User: How can a small protein grip a surface that mixes greasy side chains, charged groups and exposed backbone? My target is a bacterial two-component system response regulator, possibly a single domain of it, and I have a 78-residue minibinder.

Target: MGNSLDQVVLLLAEDDDDDYFITVDALKEIGLDQCVRRVKDGEDLMNYLLHNPPYESPDSSPVPDLIFLDLNMPKKDGREALKEIKANESLKKIPIIIFTTSNSPDDIASTYKYGANSYIQKPDSFDQFISLFQTVQNYWLDKVKLPTSKN

Starting binder: MHIVVDRDSVEEAFRVLEENNEKGTVVEFEVPYDDDIVDEVYRFQREFERKTGKKVIVFREPVERDGEERYRIFLFIL

Folding the sequences together gives this model.
């Protein structure tokens, strides 16, 4: 029998409920919806990663294998969070995909300079969301090793 | 199709991607760490998308070879 119960953790930092619902629905189509956890802003993201309240238990905040990070979020936006994550020696190895509506060349250049692994403009359609996450599954989770720490 | 380009050249990697630009193609290559690589990859990515009308995802990860930092880069056709 298959042993596909790997505890893959996809952390989605997304404040927009519509984008979240589309993302989860697309992940359901490929069987990954149970792997996603959500934080709603950059402050919540940092609390998750640092195990601050309400994430004190490691079981409530398992280390992500991959972070999808929207740039436009309240309180602490994604640009600020990216800088903080990549400046932290314990967190900087976590792969970060910028996943945002912005197609600004300045945002693209600066987030790559701060250490983002990828920059993806959010797709226009549900079918494109599915295709994106199929690509992530096929090439990141199954074929391209995640640059998480210990191996 | 997964193609590994055996050269430290962003231009060559995108040329190979153009020649094999079917949906689902992945091109992998490595380059030395260089601050200018970000701008170079972005420039070729935008040009590729303009020429072909196809979206490409760029993923990069740091790797170490003989004590020197490099980037392993993957180009995915959506």
């Amino acid at each position: 029998m298959g042993n596909s119960l790997d505890q893959v953790v996809l952390l989605l930092a997304e404040d927009d409920d519509d984008d979240y619902f589309i993302t989860v629905d697309a992940l359901k189509e490929i069987g990954l919806d149970q792997c996603v956890r959500r934080v709603k802003d950059g402050e919540d993201l940092m609390n998750y990663l640092l195990h601050n309240p309400p994430y004190e238990s490691p079981d409530s905040s398992p280390v992500p294998d991959l972070i999808f990070l929207d740039l436009n979020m309240p309180k602490k936006d994604g640009r600020e969070a990216l800088k903080e994550i990549k400046a932290n020696e314990s967190l900087k190895k976590i792969p970060i995909i910028i996943f945002t509506t912005s197609n600004s060349p300045d945002d693209i250049a600066s987030t790559y300079k701060y250490g983002a692994n990828s920059y993806i403009q959010k797709p226009d359609s549900f079918d494109q969301f599915i295709s994106l996450f199929q690509t992530v599954q096929n090439y990141w989770l199954d074929k391209v090793k995640l640059p998480t720490s210990k191996n | 199709m997964h193609i590994v380009v055996d050269r430290d050249s962003v231009e060559e990697a995108f040329r190979v991607l153009e020649e094999n630009n079917e949906k689902g193609t992945v091109v992998e290559f490595e380059v030395p760490y260089d601050d200018d690589i970000v701008d170079e990859v972005y420039r070729f990515q935008r040009e590729f998308e303009r020429k072909t009308g196809k979206k490409v995802i760029v993923f990069r990860e740091p790797v170490e070879r003989d004590g020197e930092e490099r980037y392993r880069i993957f180009l995915f056709i959506l």

Reply: It has to cover the nonpolar patches while leaving buried polar groups with partners. The structures and binding outcomes here are all predictions, with nothing measured.

Residues numbered above 78 belong to the target, and the rest to the binder. Initially, the binder's third strand runs along target N117, S118 and I120, and its second helix meets I108 and Y112. Its last strand and tail lie against the helix bearing T135 and Y139. Each mutant is made from the current lead and compared with it, beginning with this design.

User: What does I57L/F74Y do? I57, on the third strand, sits against I120, L132 and T135, while F74, on the last strand, has no lasting contact.

Reply: Predicted affinity is lower. Y74 reaches Y139 and hydrogen-bonds to K143, but L57 loses L132. Leucine's different branching may fit this hollow less well, though neither mutation is tested alone.

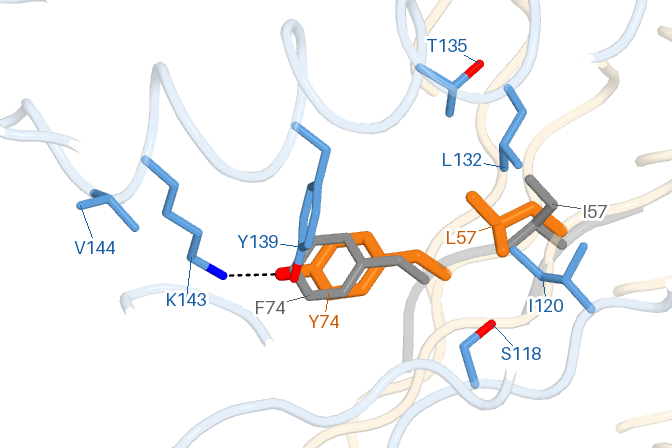
I57L/F74Y near target I120, L132, Y139 and K143, with old side chains gray, new ones orange and target residues blue. Throughout, dashed lines are the polar contacts of just the one model drawn; some don't hold up in repeat predictions, and the text doesn't count them.

User: And L78T? The terminal leucine rests on T135.

Reply: Computed binding is about the same, so the starting design stays. Threonine also rests on T135, suggesting that this contact doesn't need a large greasy side chain.

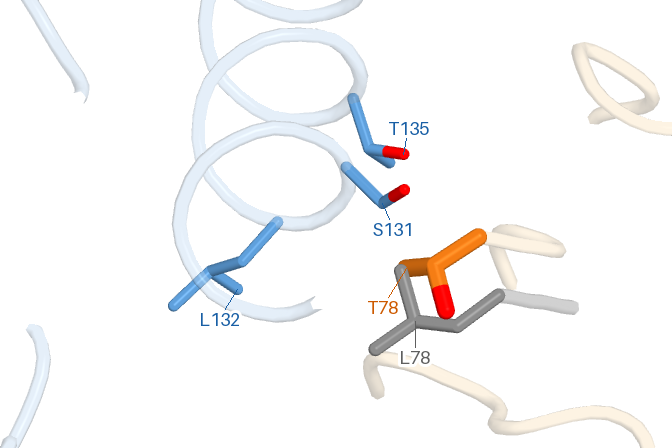
L78T beside target S131, L132 and T135.

User: F59, on the third strand, lies against N117. What about F59S?

Reply: It underperforms in silico. Serine touches W140 instead, and R60 stops packing on N117, although V58 gains a backbone hydrogen bond to Y112. The ring probably supplies cover that a small polar group cannot.

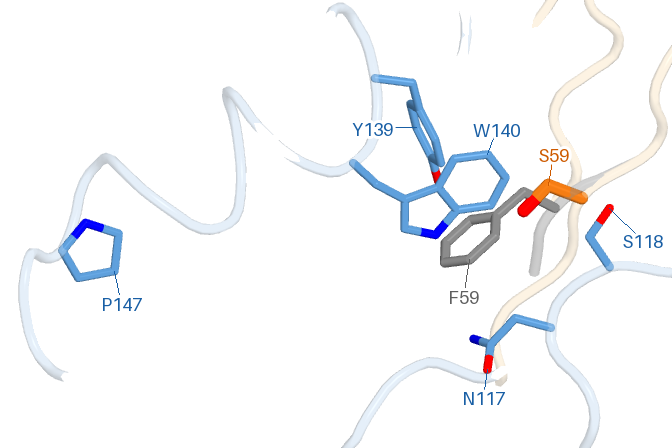
F59S near target N117, Y139 and W140.

User: How does E61R/F76Y/L78V fare? E61 grazes N117, F76 contacts T135 and Y139, and L78 meets T135.

Reply: It ranks far lower. No reliable bound arrangement emerges, so contacts can't explain the result. Reversing a charge near the target's lysines could be unfavorable, but that is conjecture.

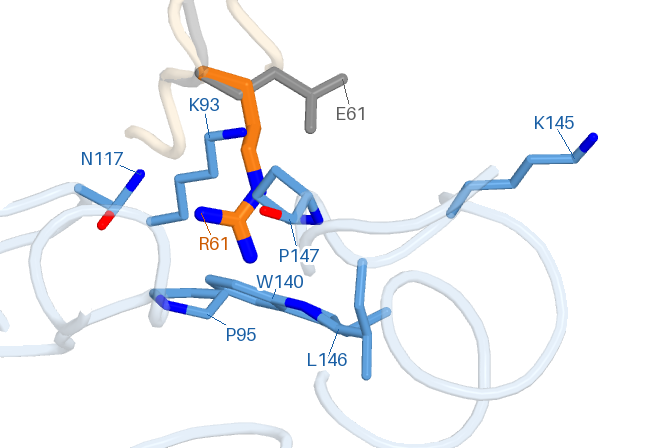
E61R laid onto the earlier design's pose, near target K93, N117 and K145.

User: What about E61T/P62L? Both lie on the third strand, where E61 skims N117 and P62 makes no regular contact.

Reply: Computed binding goes down. The binder shifts and L78 picks up L132, while T61 and L62 engage the target no more than their predecessors. Losing either the charge or proline's backbone constraint might be responsible.

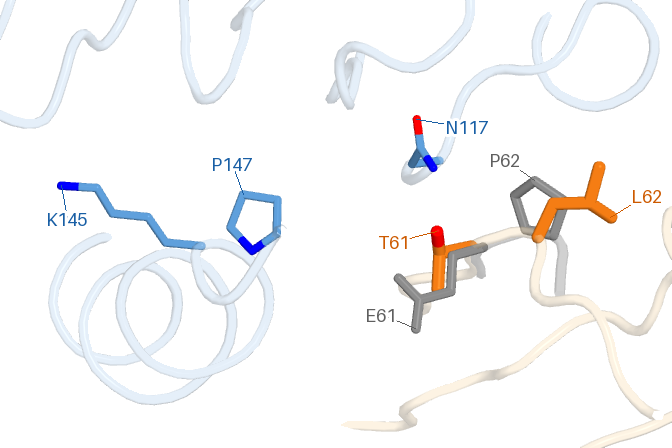
E61T/P62L near target N117, K145 and P147.

User: Consider R46Q/F76Y. R46, on the second helix, brushes N103, and F76 lies on T135 and Y139.

Reply: The ranking is essentially unchanged, and neither mutation is kept. Q46 has no persistent contact, and Y76 retains both partners. I57 adds W140 and L78 adds S131 and L132, without evident benefit. Tyrosine looks tolerable at 76, which turns suspicion toward E61R or L78V in the earlier triple mutant.

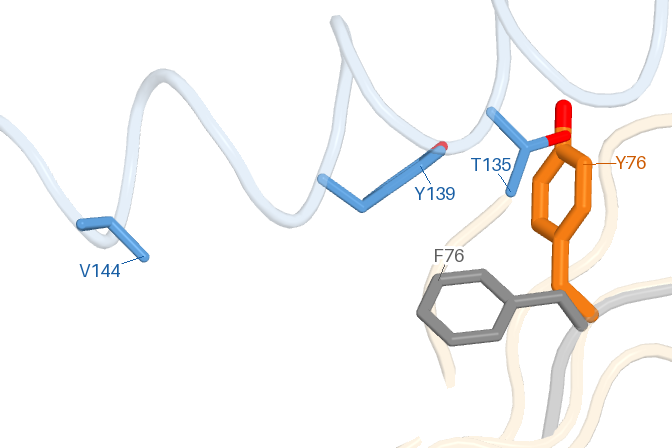
F76Y beside target T135, Y139 and V144.

User: What happens with R60H/F76M/I77V? R60 lies along Y112 and N117, hydrogen-bonds to the backbone of Y112 and A116, and pairs its own backbone with N117. F76 covers T135 and Y139; I77 has no stable contact.

Reply: This mutant ranks lower. H60 keeps most of those interactions but loses the bond to Y112's backbone. M76 keeps its partners, V77 stays uninvolved, and F74 gains K143. Histidine may be too short, though the other mutations could contribute.

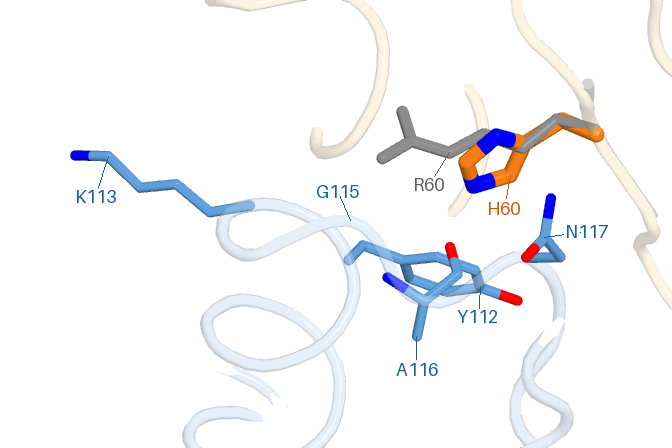
R60H near target Y112, A116 and N117.

User: And D39F/K55N/V58F? Helix residue D39 just reaches A109, loop residue K55 just reaches Q121, and V58's backbone hydrogen-bonds to S118.

Reply: Predicted affinity drops. F39 settles on A109, F58 adds Y112 while keeping the S118 bond, and N55 grazes Q128. These contacts don't explain the loss, but they show that added aromatic contact needn't help.

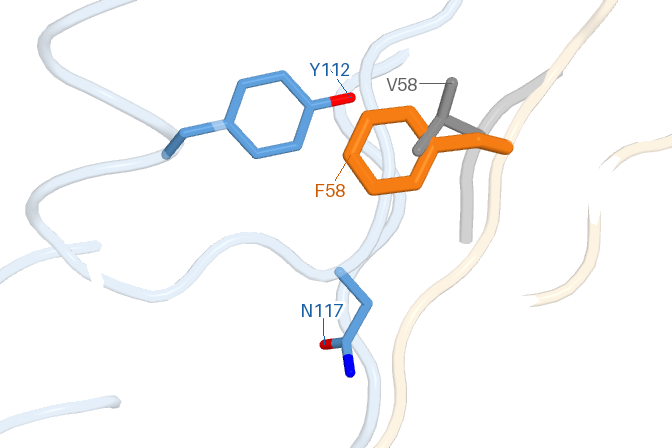
V58F beside target Y112 and N117.

User: What about K23L/Y42I/R60Y? Loop residue K23 brushes S131, Y42 on the second helix leans on I108, and R60 bonds to the backbone of Y112 and A116.

Reply: It performs about equally in silico, so the lead stays. L23 has no steady partner, and I42 only skims I108. Y60 retains Y112 packing and the backbone pairing with N117, but loses arginine's side-chain hydrogen bonds. L78 gains S131 and L132, so gains and losses may cancel.

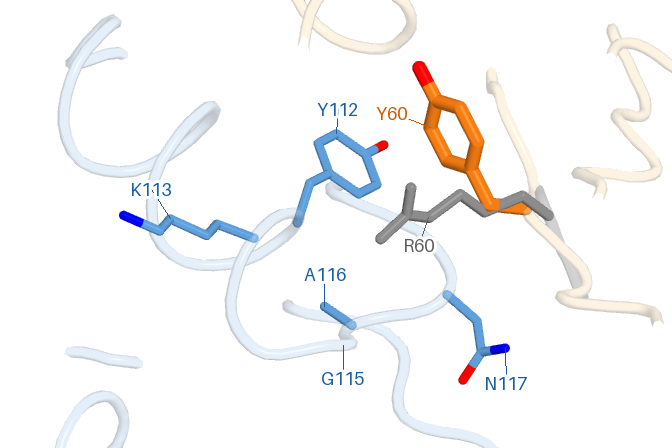
R60Y near target Y112, A116 and N117.

User: How about Y42V/F48W? Y42 rests on I108, while F48, in the same helix, makes no sustained contact.

Reply: Computed binding goes up, making this the current lead. V42 touches both I108 and Y112, and L78 gains S131. Compact valine may let the helices nestle together, though W48, still without a target partner, could act through the binder's fold.

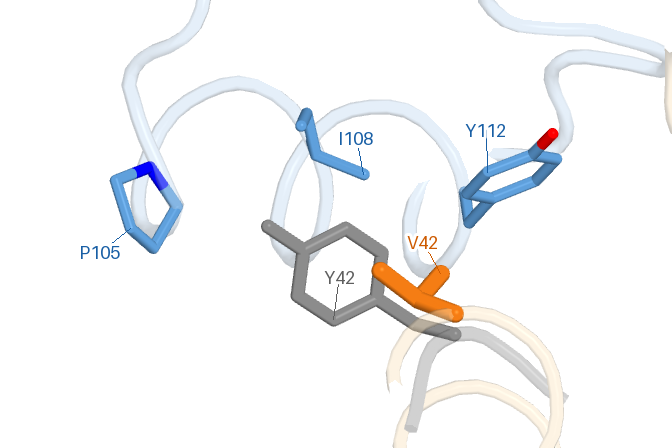
Y42V beside target P105, I108 and Y112.

User: In this lead, I57 contacts I120 and W140, and F59 contacts N117 and W140. What does I57F/F59M do?

Reply: Predicted affinity is much lower. F57 meets I120, L132, T135 and V136, and D39 forms a salt bridge with K113, but M59 loses N117 and L78 loses S131. A ring may crowd position 57, or be missed at 59.

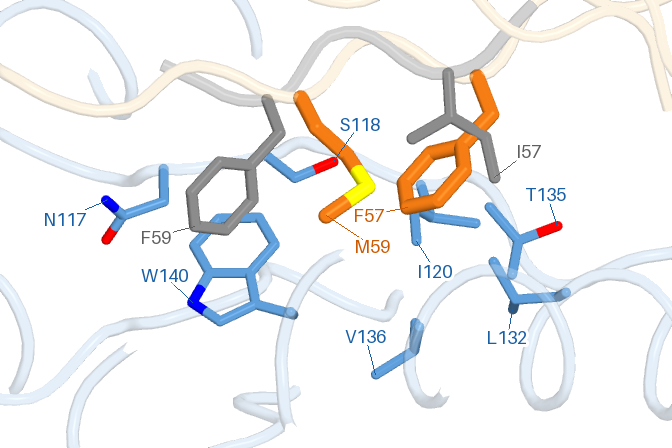
I57F/F59M among target N117, I120, L132, V136 and W140.

User: And D35T/R60Y? D35, on the second helix, lightly touches K113, and R60 still bonds to the backbone of Y112 and A116.

Reply: The pair underperforms in silico. T35 drifts out of contact, and Y60 again lacks those side-chain bonds. Since R60Y also appears in a mutant that holds level, losing the negative charge near K113 may share the blame.

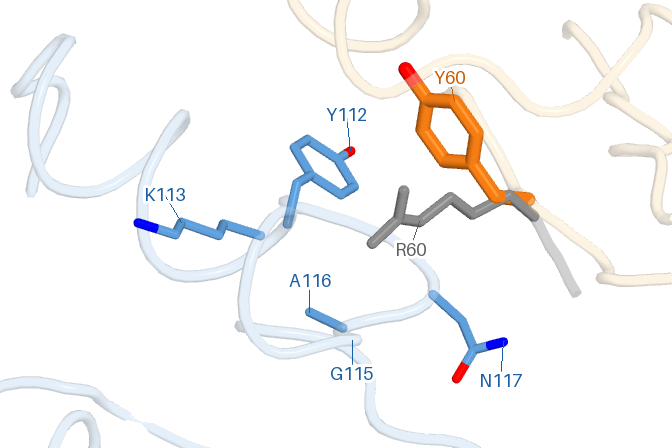
R60Y beside target Y112, K113 and A116.

User: What about R60K alone, replacing the arginine that bonds to Y112 and A116 and lies along N117?

Reply: It ranks higher and becomes the current lead. Lysine keeps the packing, the N117 backbone pairing and the A116 bond. It loses the Y112 bond in this model, so that loss alone is unlikely to explain histidine's result. A slim, flexible, positive side chain plausibly fits well among these backbone carbonyls.

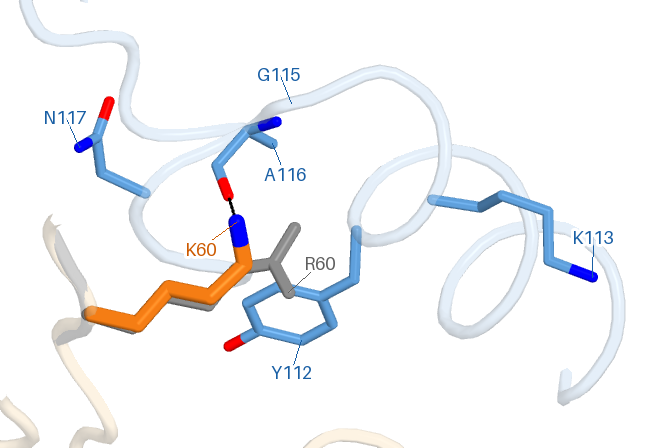
R60K near target Y112, A116 and N117.

User: How does R46Q/F76M/L78T do? R46 now grazes P105 and I108, F76 covers T135 and Y139, and L78 rests on S131.

Reply: Predicted affinity is higher, and all these mutations carry forward. T78 packs against T135 and hydrogen-bonds to it and to S131's backbone. M76 keeps Y139, and Q46 brushes I108. The new bonds are an appealing explanation, but L78T alone is neutral in the starting design, so any benefit seems to depend on its surroundings.

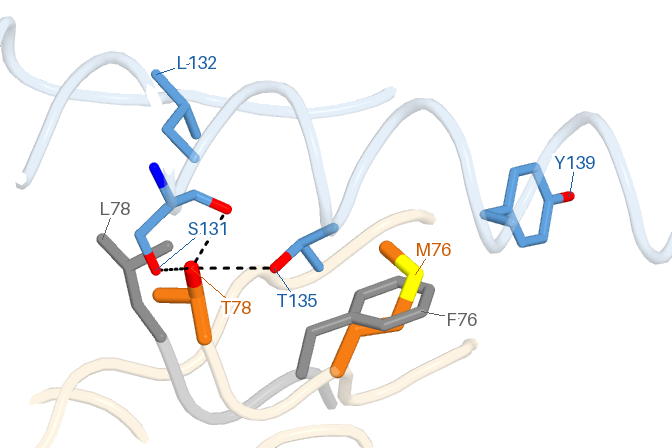
L78T and F76M near target S131, T135 and Y139.

User: E61 now forms a salt bridge with K143, and T78 bonds to S131 and T135. What about E61M/T78L?

Reply: Computed binding falls. M61 touches P147 and L78 touches T135, but the bridge and hydrogen bonds vanish. F74 trades Y139 for V144, and M76 gains T135. Greasy contacts apparently don't repay the lost polar ones.

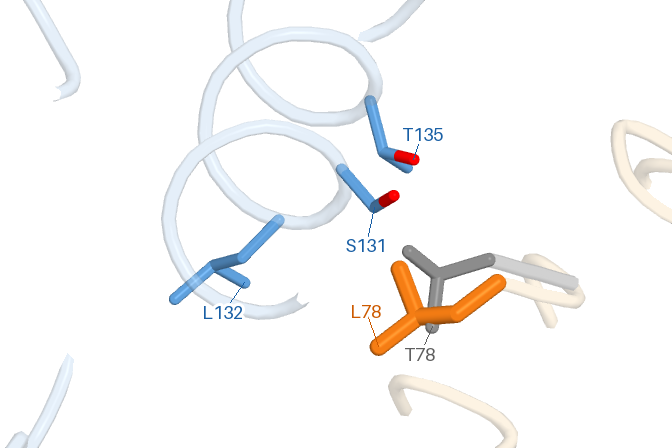
T78L beside target S131, L132 and T135.

User: F74 lies against Y139 in the current lead. What does F74M do?

Reply: Predicted affinity hardly moves, so F74 stays. Methionine only skims Y139 and K143, suggesting that this ring contact contributes little.

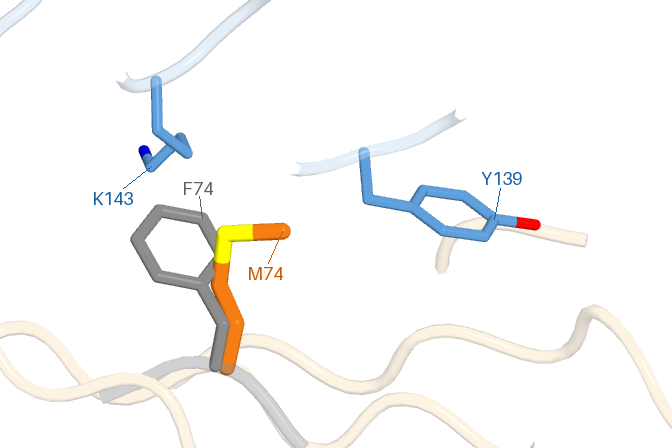
F74M near target Y139 and K143.

User: And D35E/I57K/K60H? D35 meets K113, I57 sits among I120, L132 and T135, and K60 bonds to the backbone of Y112 and A116 in this lead.

Reply: It ranks much lower, with no trustworthy binding pose. Burying lysine's charge in the nonpolar hollow at 57 is a likely cost, although the other mutations can't be cleared.

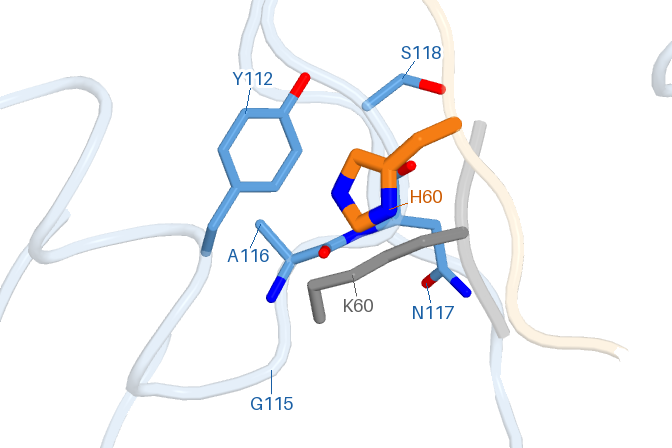
K60H near target Y112, A116 and N117.

User: What about D39E/I57G? D39 barely reaches A109, and I57 contacts I120, L132 and T135.

Reply: Computed binding goes down sharply. E39 remains marginal and V58 gains a backbone bond to Y112, while G57 loses isoleucine's contacts. Glycine probably leaves the hollow empty and may loosen the strand.

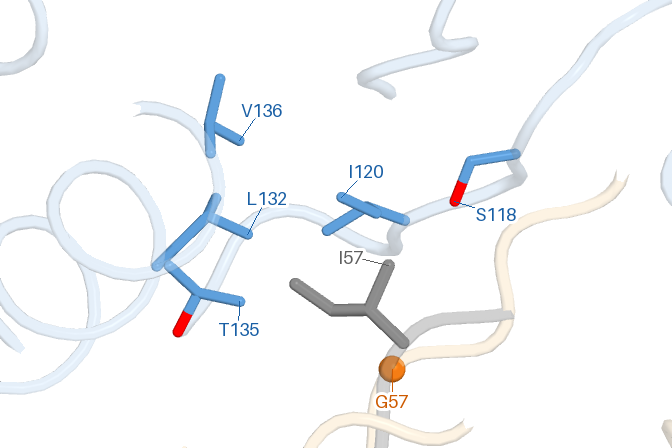
I57G near target I120, L132, T135 and V136.

User: How does H2F/E61K fare? H2, on the first strand, has no consistent contact, and E61 pairs with K143.

Reply: It underperforms in silico. F2 reaches K143, but K61 merely grazes N117, and D35 loses K113. Replacing the salt bridge with like charges is the probable cost.

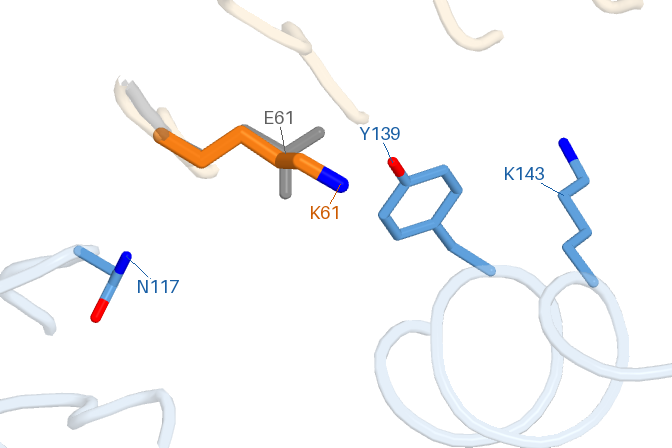
E61K near target N117, Y139 and K143.

User: Which design comes out best overall?

Reply: The one carrying Y42V/R46Q/F48W/R60K/F76M/L78T. It ranks far higher than the start, with a confidently predicted interface.

Final binder: MHIVVDRDSVEEAFRVLEENNEKGTVVEFEVPYDDDIVDEVVRFQQEWERKTGKKVIVFKEPVERDGEERYRIFLMIT

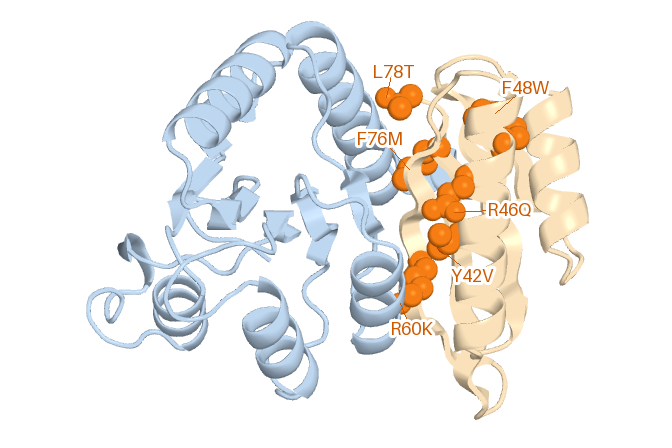
The final complex, with the target pale blue, the binder pale orange and side chains that differ from the start as orange spheres.

User: So what does this target want from a binder?

Reply: The predictions favor a strand whose backbone bonds to S118 and N117 through positions 58 and 60. Along it, they favor isoleucine at 57 against I120, L132 and T135, and phenylalanine at 59 against P95, N117, Y139 and W140. Lysine suits 60, reaching the backbone of Y112 and A116, and glutamate suits 61, opposite K143.

Around that strand, the best model has small nonpolar residues at 38 and 42 against the Y112 helix, aspartate at 35 near K113, and threonine at 78 bonding to S131 and T135. Positions 74 and 76, beside Y139, seem more forgiving.

The predictions discourage charge, glycine or a reshaped side chain at 57, losing the ring at 59, and removing the acid at 61. Most of that evidence comes from combined mutations, so the individual effects are clearest for F59 and K60.